Scientist: The target is a helix-turn-helix domain from Pseudomonadota: MNTIQASKLFESLSSPIRLAIFQQLTAAGSTGMIAGDLAKQLNLAPNNVSFHLKSLLHSGLVRVVQEGRHMRYFAELDLMMALTHFLTQNCCSQTGESCQ

The starting nanobody, numbered sequentially along its chain, is: QVQLQESGGGLVQPGGSLRLSCAASGSIDDLRTMGWYRQDPGKGRELVALIYKLGIEIYAGSVKGRFTISRDNAKNTVYLEMSSLKPEDTAVYYCNARILSEDYIEEEFWGQGTQVTVSS

Predicted starting complex, target first:
Amino acid sequence: MNTIQASKLFESLSSPIRLAIFQQLTAAGSTGMIAGDLAKQLNLAPNNVSFHLKSLLHSGLVRVVQEGRHMRYFAELDLMMALTHFLTQNCCSQTGESCQ
Amino acid sequence: QVQLQESGGGLVQPGGSLRLSCAASGSIDDLRTMGWYRQDPGKGRELVALIYKLGIEIYAGSVKGRFTISRDNAKNTVYLEMSSLKPEDTAVYYCNARILSEDYIEEEFWGQGTQVTVSS
């Protein structure tokens, strides 16, 4: 992962609403959540949640599966872990300080 | 409708190298991922490597440092360079693509598979 790639992922997470949605989906893990439950959990209008889910889908941080008449959303955990590794891979490597 | 055409499978000795190719036909303007899964007889398909639209690469732990995925965006083709091959890498390798439709439905497409055999 390079700086341009990481920057684009952070741009998708730069909204407080999108960050809150993403954290709900990471907490839900392999169960995922439907948009209606996200809207209820976050006290947001359903159209507002759908708008932000589209941005997260385009970045690749969120996946979607059709489940009957509902769409179920999941965090893309491998991509999230790659992003966090990018941020921390050289932590304090040039100063010799312990980064705890 | 997307069709995936795999090539490059075959028989190779342990420690050898092999290159798989997968060309996508049809519209992939909204490509999310392309990559490779493999399947042992009697088991499910497991991830080998994925490449995201942004070029981010994800590898299974068992192949990190030995396999390299790459994409030619102009040809809608992904490659899997496999090196330091081991007998446990023997499997059918499937190309996979995921595309986000205009209706925000994720569609998944599979190739027919190519056999990789690592044997003396």

Colleague: All structures and binding outcomes here come from computation, not measurement.

Scientist: Is the I58R+R98W variant predicted to be the better binder?

Colleague: No, it is predicted to be far worse. In the starting binder, Ile58 in CDR2 rests against the target's Asp78, and Arg98 in CDR3 lies near the target's like-charged Arg63. Pairing arginine with Asp78 and removing that repulsion sounds favorable, but the variant has no reliable pose to show what goes amiss.

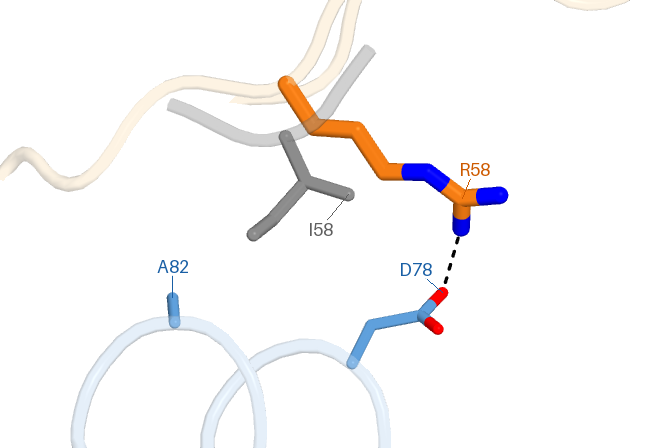
I58R near the target's Asp78 and Ala82, with the old side chain gray, the new one orange and target residues blue. Here and below, any dashes link polar atoms that lie close in one sampled model; only those that persist from model to model count as bonds in the text.

Scientist: Does L100I+Y104F strengthen or weaken the complex?

Colleague: It weakens the modelled complex. In CDR3, Ile100 keeps leucine's contact with the target's Leu57. Phe104 still meets the target's Lys54 and Leu57, but loses tyrosine's packing and hydrogen bond with His58. The missing hydroxyl may contribute, and a new salt bridge from binder Arg32 to target Glu76 does not rescue the pair.

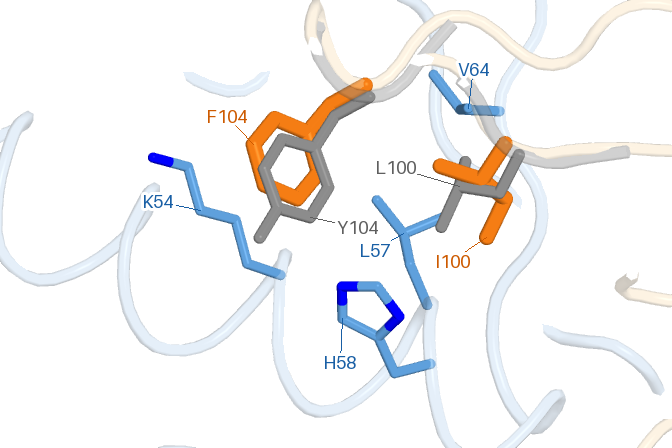
L100I+Y104F beside the target's Lys54, Leu57 and His58.

Scientist: With Y104P+E106P, does binding drop?

Colleague: Yes, predicted binding drops steeply, and no dependable pose emerges. The edits remove the binder's Tyr104 ring from the target's helix and its Glu106 from Val64 on a target strand. Proline restricts the backbone and lacks an amide hydrogen, so these substitutions could distort CDR3.

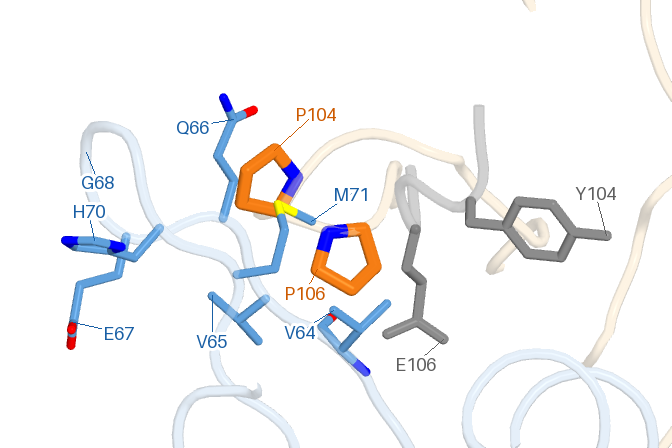
Y104P+E106P overlaid on the earlier pose, near the target's Val64, Gln66 and Met71.

Scientist: What happens to binding if I introduce Y52S+G55N?

Colleague: Predicted binding decreases sharply. In CDR2, Tyr52 hydrogen-bonds to the target's Glu76 and lies against both it and Leu79, while Gly55 just grazes the target's Gln5. Serine is probably too short to replace the ring, and asparagine may strain the loop, but the variant's placement is too uncertain to tell.

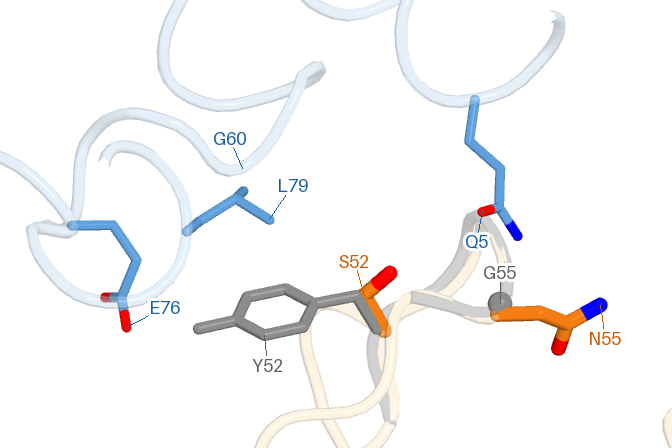
Y52S+G55N overlaid on the earlier pose, with the target's Gln5, Glu76 and Leu79.

Scientist: What's the binding outcome of I56V+Y104V?

Colleague: No meaningful shift is predicted, so the starting design stays. In CDR2, Val56 keeps isoleucine's contacts with the target's Met1, Gln5 and Leu79 but no longer reaches Leu9. Val104 retains only the target's Leu57. Tyrosine's bond to His58 therefore seems dispensable here, unless the edits offset each other.

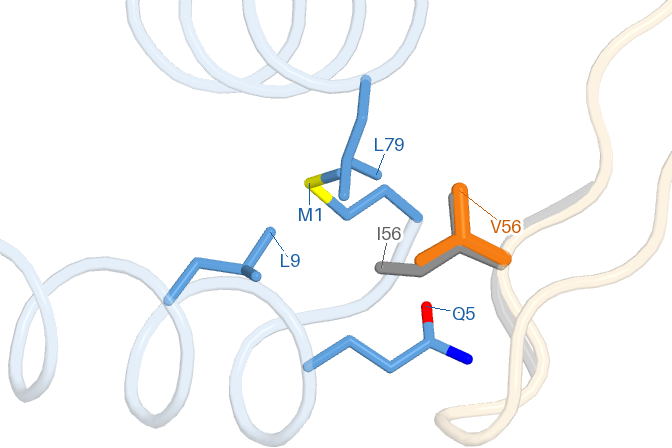
I56V among the target's Met1, Gln5, Leu9 and Leu79.

Scientist: Is I56V+E106M likely to hurt the interaction?

Colleague: No, it is predicted to help, and becomes the best design so far. Val56 sits as it did in the previous variant. Met106 keeps glutamate's contact with the target's Val64 and adds Arg63, plausibly because a flexible, nonpolar chain suits valine and arginine's hydrocarbon stem. Binder Arg98 gains a salt bridge to target Glu76, and binder Arg32 moves its hydrogen bond from the target's Val62 backbone to that of His58. Methionine may drive the gain, but it is never tested alone.

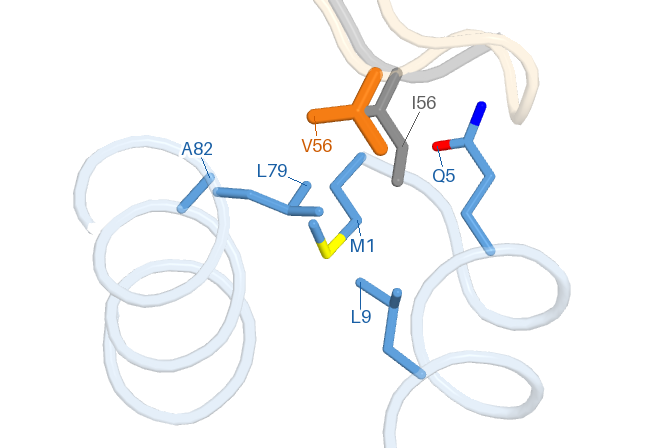
I56V with the target's Met1, Gln5, Leu9, Leu79 and Ala82.

Scientist: Building on that, is D30N+Y52N predicted to bind better?

Colleague: No, far worse, and with no credible pose. Asp30 in CDR1 only brushes the target's His58, whereas the binder's Tyr52 engages Glu76 and Leu79. Losing the ring seems the likelier cause, since asparagine can hydrogen-bond but offers little reach or nonpolar surface.

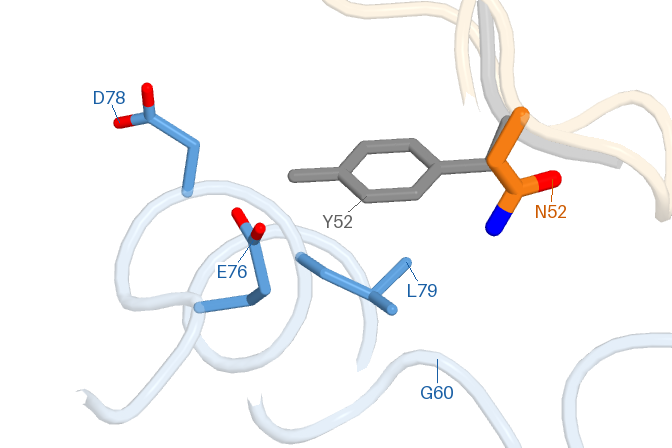
Y52N overlaid on the earlier pose, beside the target's Glu76 and Leu79.

Scientist: Does R32K+Y104G strengthen or weaken the complex?

Colleague: It weakens it in the prediction. In CDR1, Lys32 preserves arginine's packing and hydrogen bond at the target's His58 and adds a bond to the Leu57 backbone. Gly104 gives up tyrosine's contact with the target's Lys54 and merely skims Val64 and Met71. Lost packing and a floppier CDR3 could explain the decline.

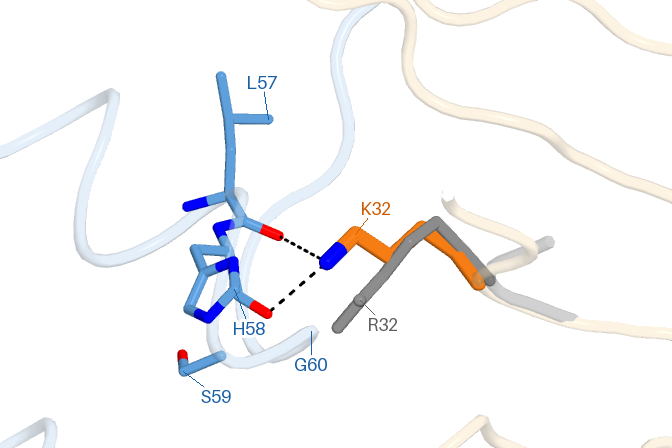
R32K beside the target's Leu57, His58, Ser59 and Gly60.

Scientist: Judge V56Q+I105Q: does binding drop?

Colleague: Yes, the prediction is a large drop, with no settled pose. The binder's Val56 nestles against the target's Met1, Gln5 and Leu79, while Ile105 in CDR3 only grazes Gln66 and Met71. A polar amide probably fits poorly in the largely hydrophobic patch around position 56, though either edit could contribute.

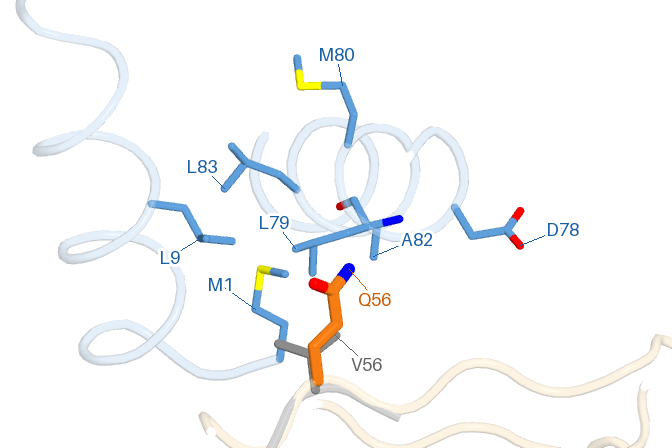
V56Q overlaid on the earlier pose, near the target's Met1, Leu9 and Leu79.

Scientist: Suppose I introduce L54N+V56I. What happens to binding?

Colleague: Computed binding falls a long way, and the pose becomes unreliable. Leu54 in CDR2 lies against the target's Lys8 and Leu9, with its backbone hydrogen-bonded to Gln5. V56I simply restores the starting residue beside the target's Met1 and Leu79, so suspicion falls on swapping leucine's nonpolar surface for an amide.

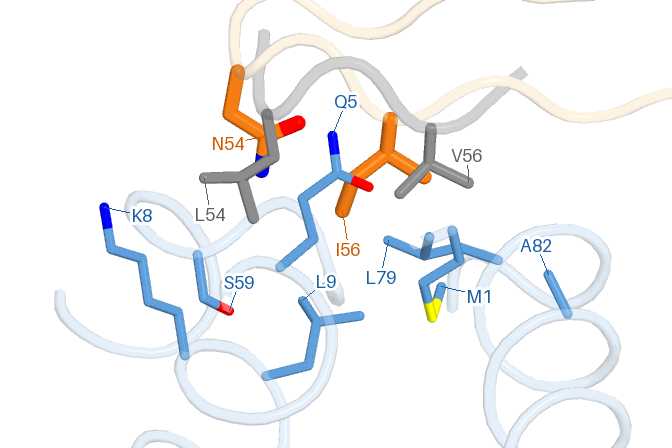
L54N+V56I near the target's Met1, Gln5, Lys8, Leu9 and Leu79.

Scientist: What's the binding outcome of S101T+E107Y?

Colleague: A predicted improvement, making this the best design so far. Neither CDR3 position touches the target consistently, before or after, although binder Leu54 gains packing against target Gln5. The contacts don't really explain the result; an effect on loop shape or charge is only a guess.

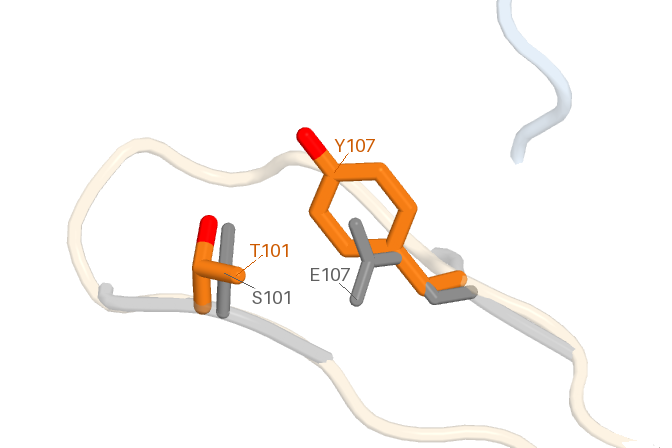
S101T+E107Y, with no target residue close enough to be drawn.

Scientist: Is R32S+Y104L likely to hurt the interaction?

Colleague: Yes, it is expected to hurt. Ser32 loses arginine's hydrogen bonds to the target's Leu57 and His58 backbones and has no lasting contact. Leu104 meets the target's Lys54 and Leu57 but gives up tyrosine's hold on His58. Binder Leu100 settles closer to Leu57 and His58, apparently without making up for this, and binder Leu54 loses its packing against Gln5.

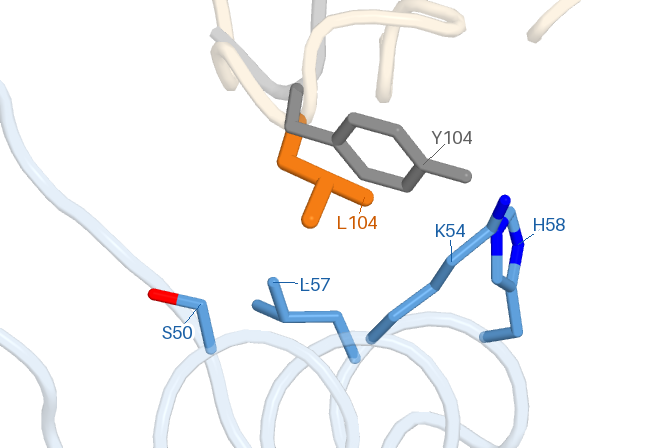
Y104L beside the target's Lys54, Leu57 and His58.

Scientist: Is G55N+R98Y predicted to be the better binder?

Colleague: No, it is predicted to be much worse. Asn55 makes a backbone hydrogen bond to the target's Gln5, which glycine only brushed, but neighboring Leu54 loses its packing there. Tyr98 ends the repulsion with the target's Arg63, now scarcely touching it, but forfeits the salt bridge to Glu76. That bridge may be worth more than the repulsion costs.

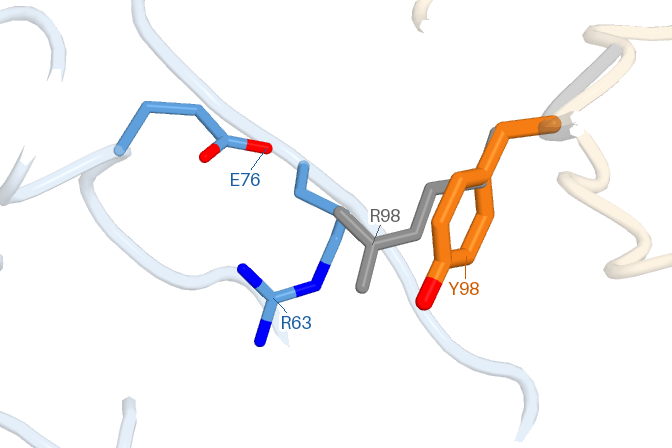
R98Y near the target's Arg63 and Glu76.

Scientist: Does G55N+L100M strengthen or weaken the complex?

Colleague: It weakens the modelled complex, though less severely. Met100 rests against the target's Leu57, where leucine only skimmed Leu57 and His58. Asn55 again bonds to the target's Gln5 as Leu54 loses that packing. The shared edit may be a liability, and the larger fall in the previous variant suggests that Arg98 matters too.

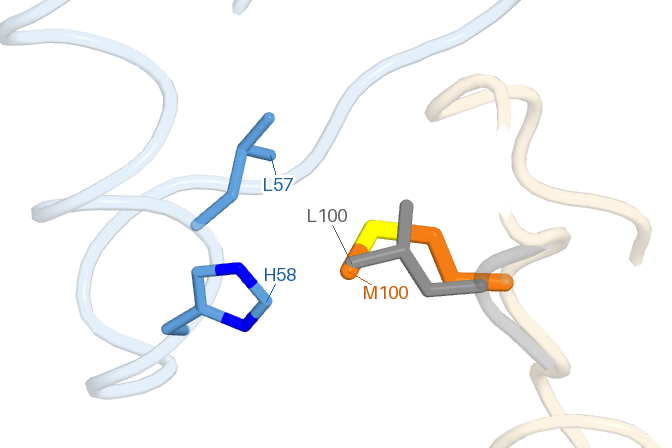
L100M beside the target's Leu57 and His58.

Scientist: With Y52L+I58R, does binding drop?

Colleague: Yes, predicted binding drops heavily, leaving no trustworthy pose. Leucine is hydrophobic but cannot supply the hydrogen bond from binder Tyr52 to target Glu76, and arginine replaces the compact Ile58 beside target Asp78. Both positions have featured in earlier steep losses, so the blame can't be divided.

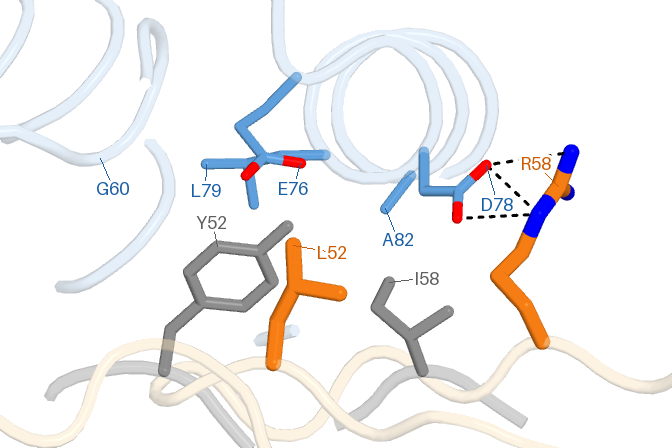
Y52L+I58R near the target's Glu76, Asp78 and Leu79.

Scientist: What happens to binding with D30E+R32I?

Colleague: Predicted binding increases, and this becomes the best design so far. Glu30 lies against the target's His58 and hydrogen-bonds to it, probably because it reaches farther than aspartate. Ile32 surrenders arginine's bonds to the target backbone and only grazes Leu57, His58 and Gly60. Meanwhile, binder Lys53 bonds to the His58 backbone, Tyr52 gains Gly60 and Leu100 gains Leu57, though Leu54 loses its Gln5 packing. Removing arginine may make room for this rearrangement, but the credit belongs to the pair.

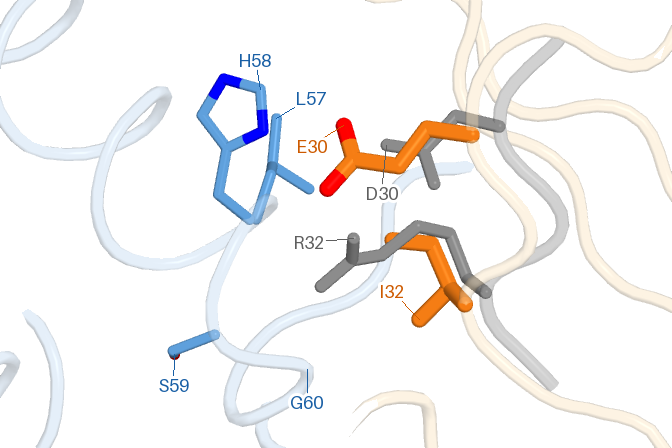
D30E+R32I beside the target's Leu57, His58, Ser59 and Gly60.

Scientist: Which design is best overall?

Colleague: The one carrying D30E+R32I+I56V+S101T+E106M+E107Y. It is predicted to bind far better than the start, with a confidently modelled interface: QVQLQESGGGLVQPGGSLRLSCAASGSIDELITMGWYRQDPGKGRELVALIYKLGVEIYAGSVKGRFTISRDNAKNTVYLEMSSLKPEDTAVYYCNARILTEDYIMYEFWGQGTQVTVSS

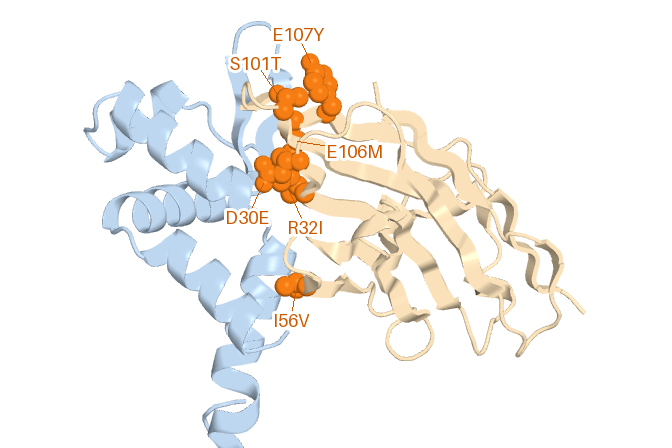
The whole final complex, with the target pale blue, the binder pale orange and side chains that differ from the start as orange spheres.

Scientist: So what does this target want from a binder?

Colleague: The predictions favor a largely hydrophobic CDR2: Leu54 against the target's Lys8 and Leu9, valine or isoleucine at 56 against Met1 and Leu79, and Ile58 beside Asp78. The target's Glu76 suits a hydrogen bond from binder Tyr52 and a salt bridge from Arg98. Around the target's His58, they favor polar partners in Glu30, Lys53 and Tyr104, with Leu100 alongside, although valine at 104 is tolerated in one pairing and position 32 need not be charged. Met106 suits the target's Arg63 and Val64, while Thr101 and Tyr107 help as a pair without steady contact.

The predictions argue against replacing the binder's Tyr52 or Arg98, and against amides at 54, 55 or 56, arginine at 58, glycine at 104 and prolines at 104 and 106. Each of these warnings rests on paired edits, so the role of any one residue remains an inference.